How do you grip a largely helical surface whose few hydrophobic side chains lie among lysines, arginines and asparagines? Burying polar groups costs them their water, so a binder has to supply replacement partners while still fitting the nonpolar patches. The target here is an RNA polymerase sigma-70 region 2 domain-containing protein from Eubacteriales, and the binder is an antibody Fv. All structures and binding effects below are computed, not measured.

Target: MKPPLKMLIEKYRNNLYTAAFNVCKNAQDAEDVVQDTFLQYWSQKKEFETEQHIRAWLLRVAINKAKNKNNTFFQAKRVPAGGLYGNPGLPVGGVVRIV

Starting Fv: VH: EVQLVQSGAEVKKPGASVKVSCKASGYTSTLDDVYWVRQAPGQGLEWIGEIIPLVGKANFNEKFKSRATLTVDTSTSTAYLELSSLRSEDTAVYYCARGFAAEYWGQGTLVTVSS VL: DIQMTQSPSSLSASVGDRVTITCKASQNIDDYLAWFQQKPGKAPKGLIRSAKRLNSGVPSRFSGSGSGTDFTLTISSLQPEDFATYYCQQYNDDSYTFGQGTKVEIK

This is the structural model for those sequences.
Amino acid sequence: MKPPLKMLIEKYRNNLYTAAFNVCKNAQDAEDVVQDTFLQYWSQKKEFETEQHIRAWLLRVAINKAKNKNNTFFQAKRVPAGGLYGNPGLPVGGVVRIV
Amino acid sequence: EVQLVQSGAEVKKPGASVKVSCKASGYTSTLDDVYWVRQAPGQGLEWIGEIIPLVGKANFNEKFKSRATLTVDTSTSTAYLELSSLRSEDTAVYYCARGFAAEYWGQGTLVTVSS
Amino acid sequence: DIQMTQSPSSLSASVGDRVTITCKASQNIDDYLAWFQQKPGKAPKGLIRSAKRLNSGVPSRFSGSGSGTDFTLTISSLQPEDFATYYCQQYNDDSYTFGQGTKVEIK
Repeated sequence: MKPPLKMLIEKYRNNLYTAAFNVCKNAQDAEDVVQDTFLQYWSQKKEFETEQHIRAWLLRVAINKAKNKNNTFFQAKRVPAGGLYGNPGLPVGGVVRIV
Repeated sequence: EVQLVQSGAEVKKPGASVKVSCKASGYTSTLDDVYWVRQAPGQGLEWIGEIIPLVGKANFNEKFKSRATLTVDTSTSTAYLELSSLRSEDTAVYYCARGFAAEYWGQGTLVTVSS
Repeated sequence: DIQMTQSPSSLSASVGDRVTITCKASQNIDDYLAWFQQKPGKAPKGLIRSAKRLNSGVPSRFSGSGSGTDFTLTISSLQPEDFATYYCQQYNDDSYTFGQGTKVEIK
């Protein structure tokens, strides 16, 4: 079965956002994960037996995408101040990264 | 520091069940994934399944779906893998892992299935 | 399921050599690939996630590259402690397949 995408977005978007945010702790990244998860659902040809299978798949894919967004854990290590401000267009308040 | 301590080695007969425990210490997150992986003697790693609290149910490798049960007791920070209808091919070291990047692993539990 | 094929199955190399291990996915997995190291009698250790990101505490001689279907783990200067078996794993979907492993032996 493959229900209309609009129905799935309306029903599961908030669940996916909550799951992604709990992993990546960043609102914009969580929104990106939700969008990318529905795009992957739309573009893949896998047939699902039940809507519960679709829900579980959506949540697992979103969580995995959110794990790839979680850069802040590995950037918690001390970085020289000059290295944090290498992009001229991006304001960085000293150790704006984690810590 | 996070440690994962698994239950001791087990010897089982074909057709029996085994339940392996994985207790976390120094670990307080209830939202973390729990992964189960096995390794038969001289063989590679094989993913069994996972439980993600936010999904609300376990996800299994299809090979194990009919015989495996995953649970978590949050009050004791202990995860469990139960595998039923054991066969000699199920002889392996069973590992649990936790963390966002599977950075914490248990020491492994040898399960031997023999007549 | 997505199949993961590693090459070679084993190799022998000398300390200081550059070692390259490949992993091929049966379909596109973008960058949802992890590398693990396992020494005899020990649990696996995560080296790399997202195809290229080193986990905390992993020496900088390890690097990952690739996306889509073709991935590489490189050890730039092999050390005695790198004698181990290495596994790739995909996590692009809900099936989490491992490659069959590559055993690295010190000559």

Numbering is sequential along each chain. Binder residues are labelled VH or VL, and unlabelled residues are the target's. Each mutant is built on and compared with the template, the best design so far.

## Mutant 1

This combines VH A101P with VL Y32F/N55D. VL Y32 packs against K65 and N68, while VH A101 and VL N55 graze F74. The predicted effect on target engagement is a reduction. No reliable pose emerges, and the three mutations cannot be judged separately.

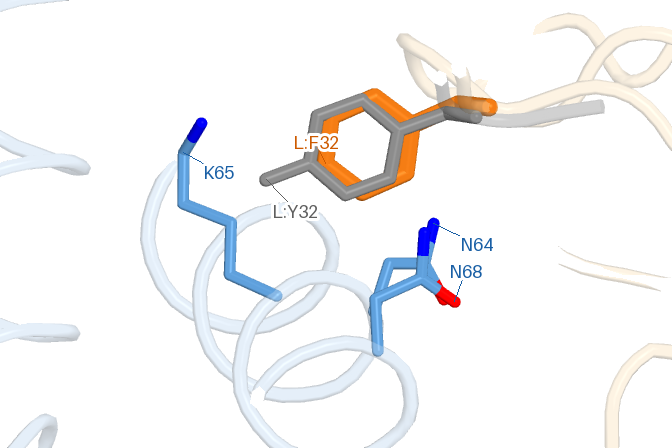
VL Y32F near N64, K65 and N68, with old side chains gray, new ones orange and target residues blue throughout the close-ups. In every panel, a dashed line is a polar contact in that particular model; the text counts only contacts that most of the models share.

## Mutant 2

In VL R49L/S56D/D94Q, framework residue VL R49 normally hydrogen-bonds to the K67 and N70 backbone and rests on F74. VL D94 pairs with K46 and touches W57, and VL S56 has no stable contact. For this mutant, predicted binding is lower. The pose is uncertain, though removing two sets of polar contacts is a plausible cause.

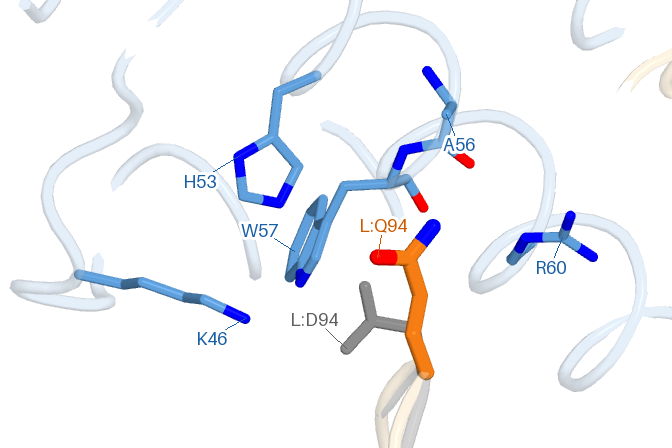
VL D94Q overlaid on the template pose, near K46, W57 and R60.

## Mutant 3

VL S56I puts a hydrophobic group on that unengaged CDR-L2 position. The mutant is predicted to bind much like the template. The isoleucine reaches F73 and VL R53 finds the N70 backbone, but the shifted pose separates VH V55 from R60. Gains and losses may cancel, and the template stays.

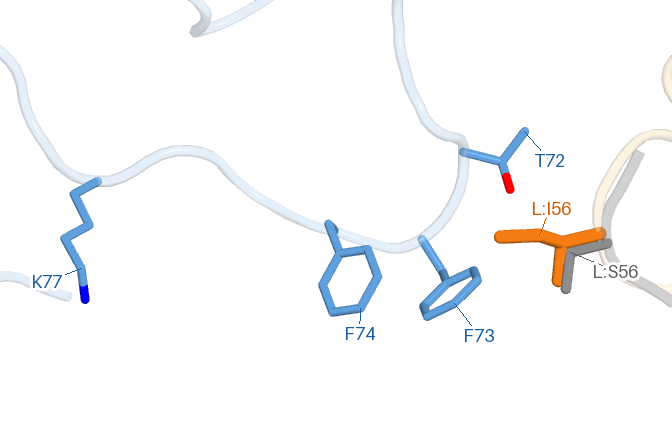
VL S56I near T72, F73 and F74.

## Mutant 4

VL S50E replaces a small CDR-L2 residue that hydrogen-bonds to N68. Basically, it pushes predicted binding sharply downward. There is no trustworthy pose to inspect, but glutamate may be too long for the space, even with lysines nearby.

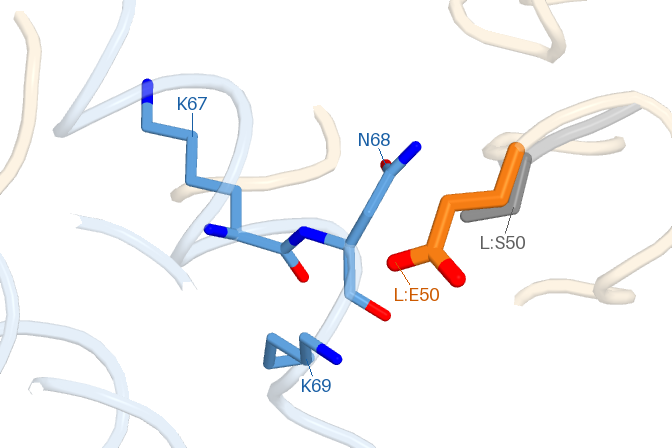
VL S50E overlaid on the template pose, near K67, N68 and K69.

## Mutant 5

VL D31T neutralizes another hydrogen-bond partner of N68, this one in CDR-L1. Taken alone, it may well bind as tightly as the template in the model. Threonine keeps the bond, although a pose shift breaks those from VH V55 to R55 and VL R49 to N70. The negative charge seems dispensable, but the mutation is not kept.

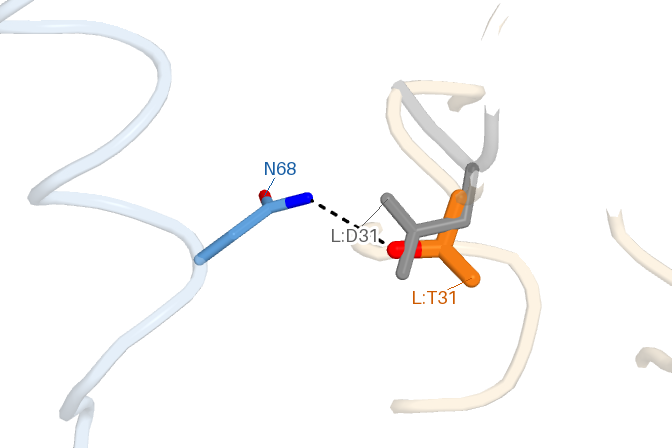
VL D31T beside N68.

## Mutant 6

Here VH D33N/A101P joins VL Y32F. VH D33, in CDR-H1, forms a salt bridge with K67; VH A101 grazes F74, and VL Y32 lies against K65 and N68. Of the two designs, the better predicted binder is the mutant, by a wide margin, and it becomes the template.

VH N33 hydrogen-bonds to both N64 and K67, VL F32 stays on N68, and VH P101 brushes N71. As the pose shifts, VH L31 gains packing on V23 and I63 and a backbone bond to K67, while VH Y35 loses K67, VH L54 loses A19 and VH V55 loses R60. An amide can both donate and accept hydrogen bonds, which may suit this spot. Still, mutant 1 shares two of these mutations but also carries VL N55D, so VH D33N is not isolated.

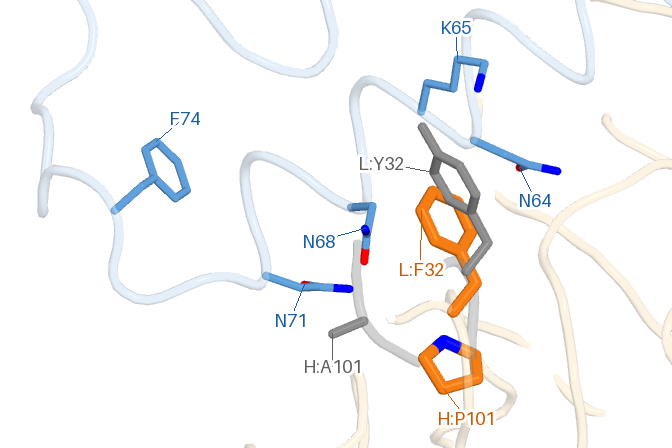
VL Y32F and VH A101P near N64, K65, N68, N71 and F74.

## Mutant 7

VH E50T changes the CDR-H2 glutamate that forms a salt bridge with R60. Predicted target engagement is greatly reduced. No dependable pose results. Threonine is short and neutral, so R60 presumably loses an important partner.

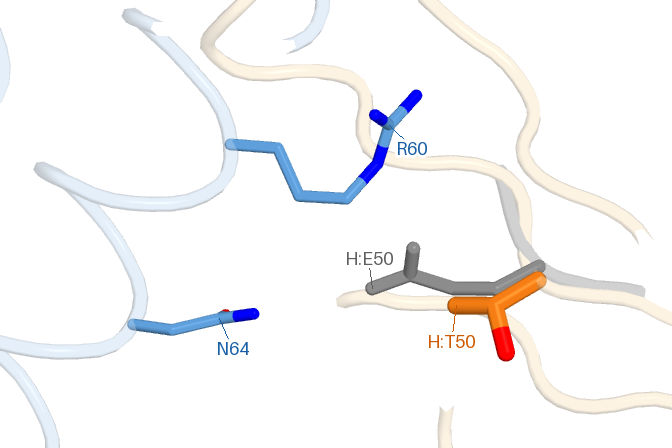
VH E50T overlaid on the template pose, near R60 and N64.

## Mutant 8

VH I52S shrinks a CDR-H2 side chain packed against R60 and I63. For this mutation, computed binding is much lower. Serine only skims R60 and I98, and VH L31 leaves N22, V23 and I63. New contacts with R97 and I98 do not compensate, suggesting that the isoleucine's bulk helps seat VH on the helices.

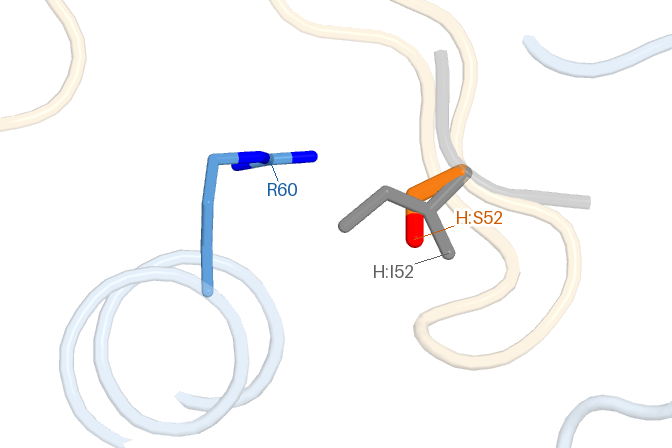
VH I52S near R60, with the template overlaid on the mutant's pose.

## Mutant 9

VH A58N enlarges a CDR-H2 residue with no consistent target contact in this template. The mutant is predicted to bind far more loosely. Asparagine hardly reaches R60, while VH I52 loses R60 and I63 and VH F100 loses its bond to N71, despite some new VL contacts. The effect is probably indirect, perhaps through loop shape.

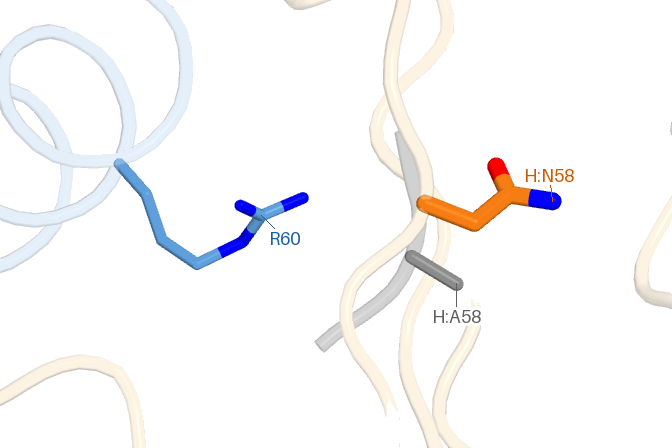
VH A58N near R60.

## Mutant 10

This one is VH L31I/K57I plus VL D31N. VH L31 packs on N22, V23 and I63 and bonds to K67 through its backbone. VH K57 lies against A56 and H53, hydrogen-bonding to the latter, and VL D31 bonds to N68. Together, the mutations push predicted binding steeply downward.

VL N31 keeps its bond and VH I57 rests on Q52 and A56, but VH I31 disengages and several contacts with N71 disappear. Isoleucine's branching near the backbone may fit poorly at VH 31, though that is not tested separately.

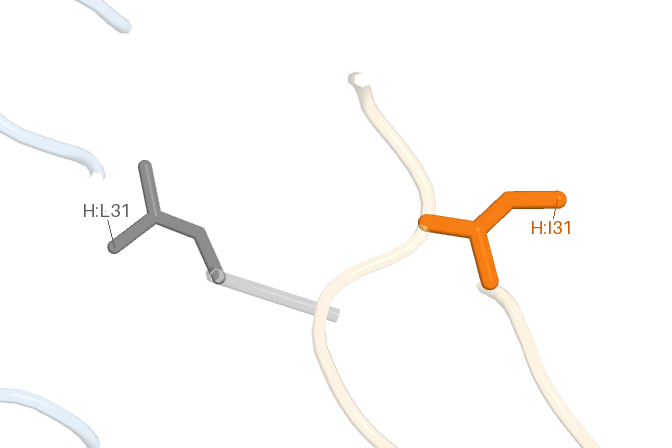
VH L31I with the template overlaid on the mutant's pose and no target residue close enough to show.

## Mutant 11

VH F100V alters the CDR-H3 residue that lies against N64 and K67 and makes a backbone hydrogen bond to N71. On its own, it is expected to bind much less tightly than the template. Valine retains only N64, and VH L31 loses V23, I63 and K67 as the pose moves. A small branched group probably cannot cover the same stretch of helix as the ring.

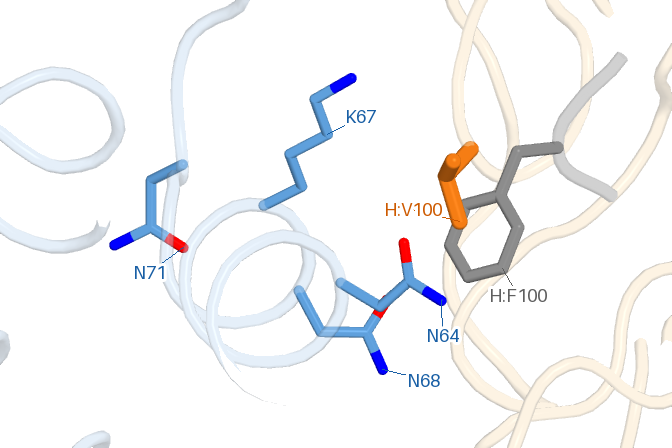
VH F100V near N64, K67, N68 and N71.

## Mutant 12

VH E50L/N59Q comes with VL F32S. VH E50 pairs with R60, VH N59 packs against it, and VL F32 sits on N68. Of the two designs, the template is by far the better predicted binder. The mutant docks differently, with both new VH residues unengaged and VL S32 bonding to K46. Losing the acid could be enough, as in mutant 7, but the others may contribute.

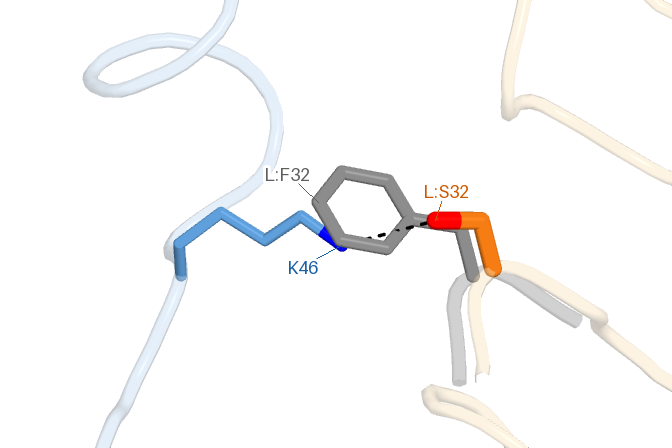
VL F32S near K46, with the template overlaid on the mutant's pose.

## Mutant 13

VH F100M puts a long, flexible side chain in place of the ring on N64 and K67. Modelled target engagement is reduced. Methionine keeps only N64, and the bonds from VH N33 to N64 and VL R53 to N71 go. The penalty is milder than with valine, suggesting that length helps but does not replace a flat aromatic face.

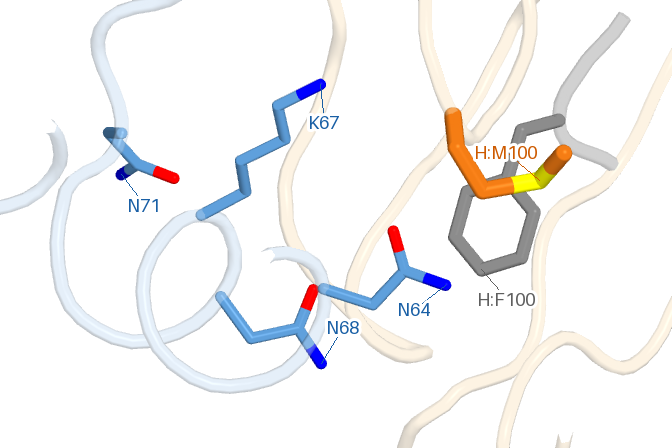
VH F100M near N64, K67, N68 and N71.

## Mutant 14

VL D94Y replaces the CDR-L3 aspartate paired with K46. For this mutant, predicted binding is lower. Tyrosine packs against W57, but that apparently does not repay the loss of an acid on this basic patch.

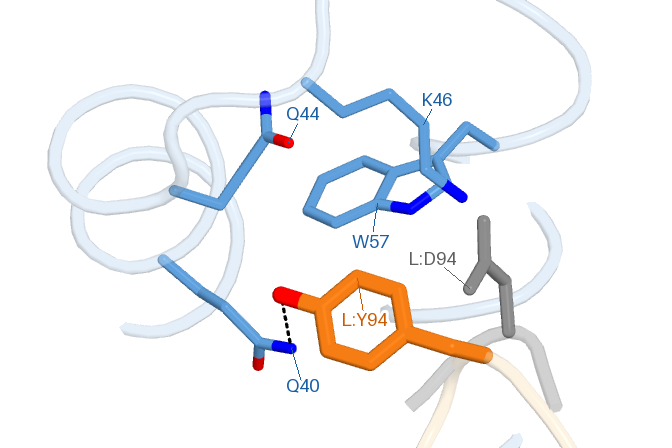
VL D94Y near Q40, Q44, K46 and W57.

## Mutant 15

Next comes VH D32G/I52T with VL N92Y. VH D32 just reaches K67, VH I52 packs on R60 and I63, and VL N92 has no regular partner. The mutant is predicted to bind much more loosely. Its pose is unresolved. Trimming VH I52 is a suspect after mutant 8, although glycine could also loosen CDR-H1.

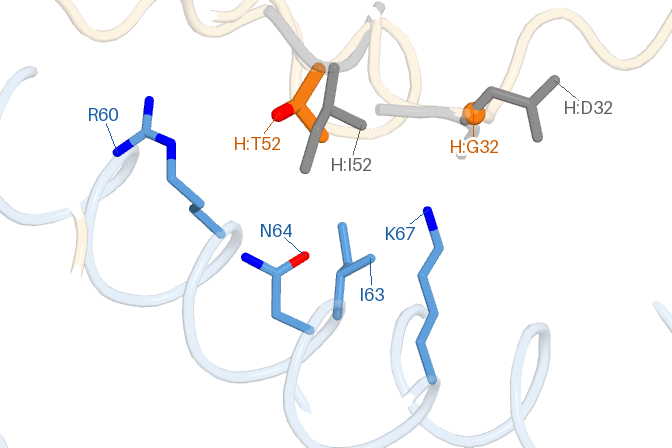
VH D32G/I52T overlaid on the template pose, near R60, I63, N64 and K67.

## Mutant 16

This combines VH L31R/A58P with VL D94G. VH L31 covers N22, V23 and I63 and bonds to K67, VH A58 is unengaged, and VL D94 pairs with K46. The combination drives predicted binding far downward. VH R31 keeps only N22, and neither other new residue holds a contact. Charge on a hydrophobic patch, a constrained loop and a missing salt bridge could each play a part.

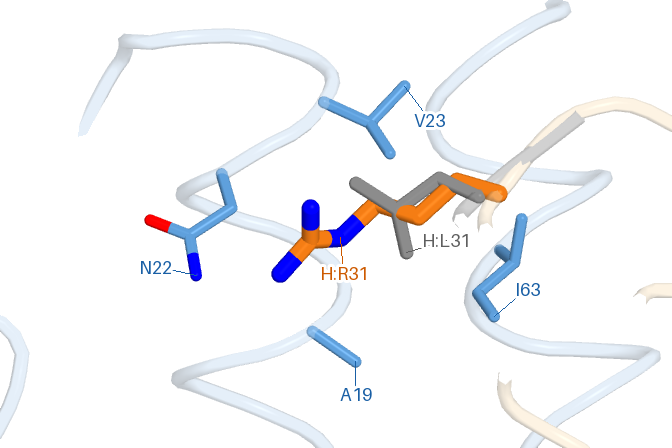
VH L31R near A19, N22, V23 and I63.

## Mutant 17

VL D31R reverses the charge of a residue hydrogen-bonded to N68. Taken alone, it is predicted to bind more tightly, and it becomes the template. Arginine bonds to T72 instead, while VH K57 loses its bond to H53 and VL R49 comes off N71. Since threonine kept N68 without a gain on the earlier template, longer reach may be what helps.

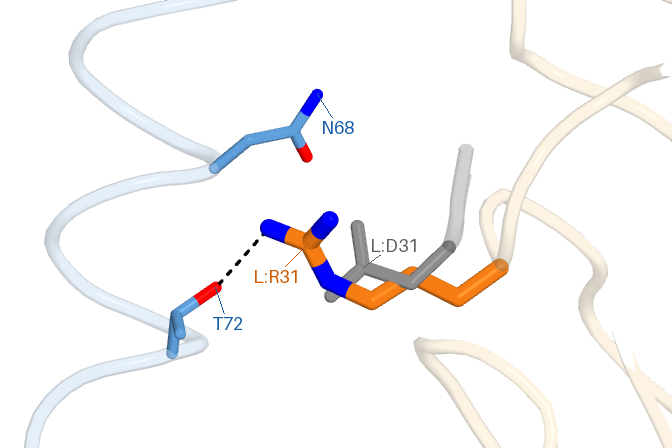
VL D31R near N68 and T72.

## Mutant 18

VL R53D reverses the charge of a CDR-L2 residue bonded to the N71 backbone. Neither design is clearly the better predicted binder, so the template stays. Aspartate only brushes N71, and both the bond from VL R31 to T72 and the bridge from VL D94 to K46 vanish. The contacts do not explain this tolerance, which cautions against crediting either link too heavily.

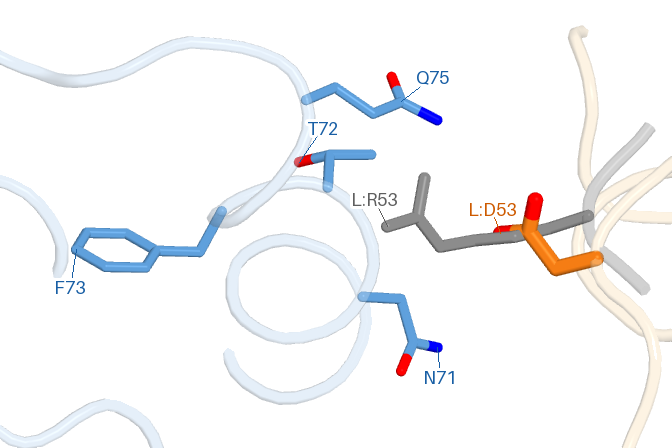
VL R53D near N71, T72, F73 and Q75.

## The overall design

The best design is mutant 17, carrying VH D33N/A101P and VL D31R/Y32F. It is predicted to bind far better than the starting Fv, with a confidently modelled interface.

Final Fv: VH: EVQLVQSGAEVKKPGASVKVSCKASGYTSTLDNVYWVRQAPGQGLEWIGEIIPLVGKANFNEKFKSRATLTVDTSTSTAYLELSSLRSEDTAVYYCARGFPAEYWGQGTLVTVSS VL: DIQMTQSPSSLSASVGDRVTITCKASQNIDRFLAWFQQKPGKAPKGLIRSAKRLNSGVPSRFSGSGSGTDFTLTISSLQPEDFATYYCQQYNDDSYTFGQGTKVEIK

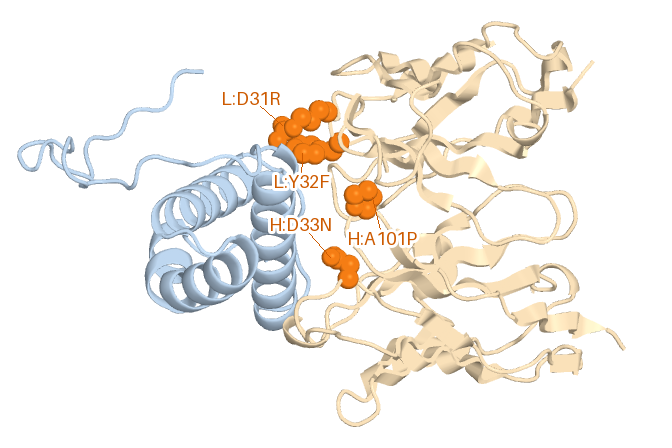
The final complex, with the target pale blue, the binder pale orange and side chains that differ from the start as orange spheres.

The predictions favor an acid at VH 50 facing R60, hydrophobic bulk at VH 52 against R60 and I63, and phenylalanine at VH 100 along N64, K67 and N68. Leucine at VH 31, covering V23 and I63, and asparagine at VH 33, bonding to N64 and K67, complete this core, though both are tested only in combinations. On VL, they favor aspartate at 94 near K46 and R60 and arginine at 31 reaching toward T72, while VL 53 and 56 look more forgiving.

They argue against removing the acid at VH 50 or VL 94, shrinking VH I52 or VH F100, or putting larger polar residues at VH A58 or VL S50. The target's basic residues are no reason to add acids everywhere, since predicted binding seems to depend on where each charge lands and how well the side chain fits.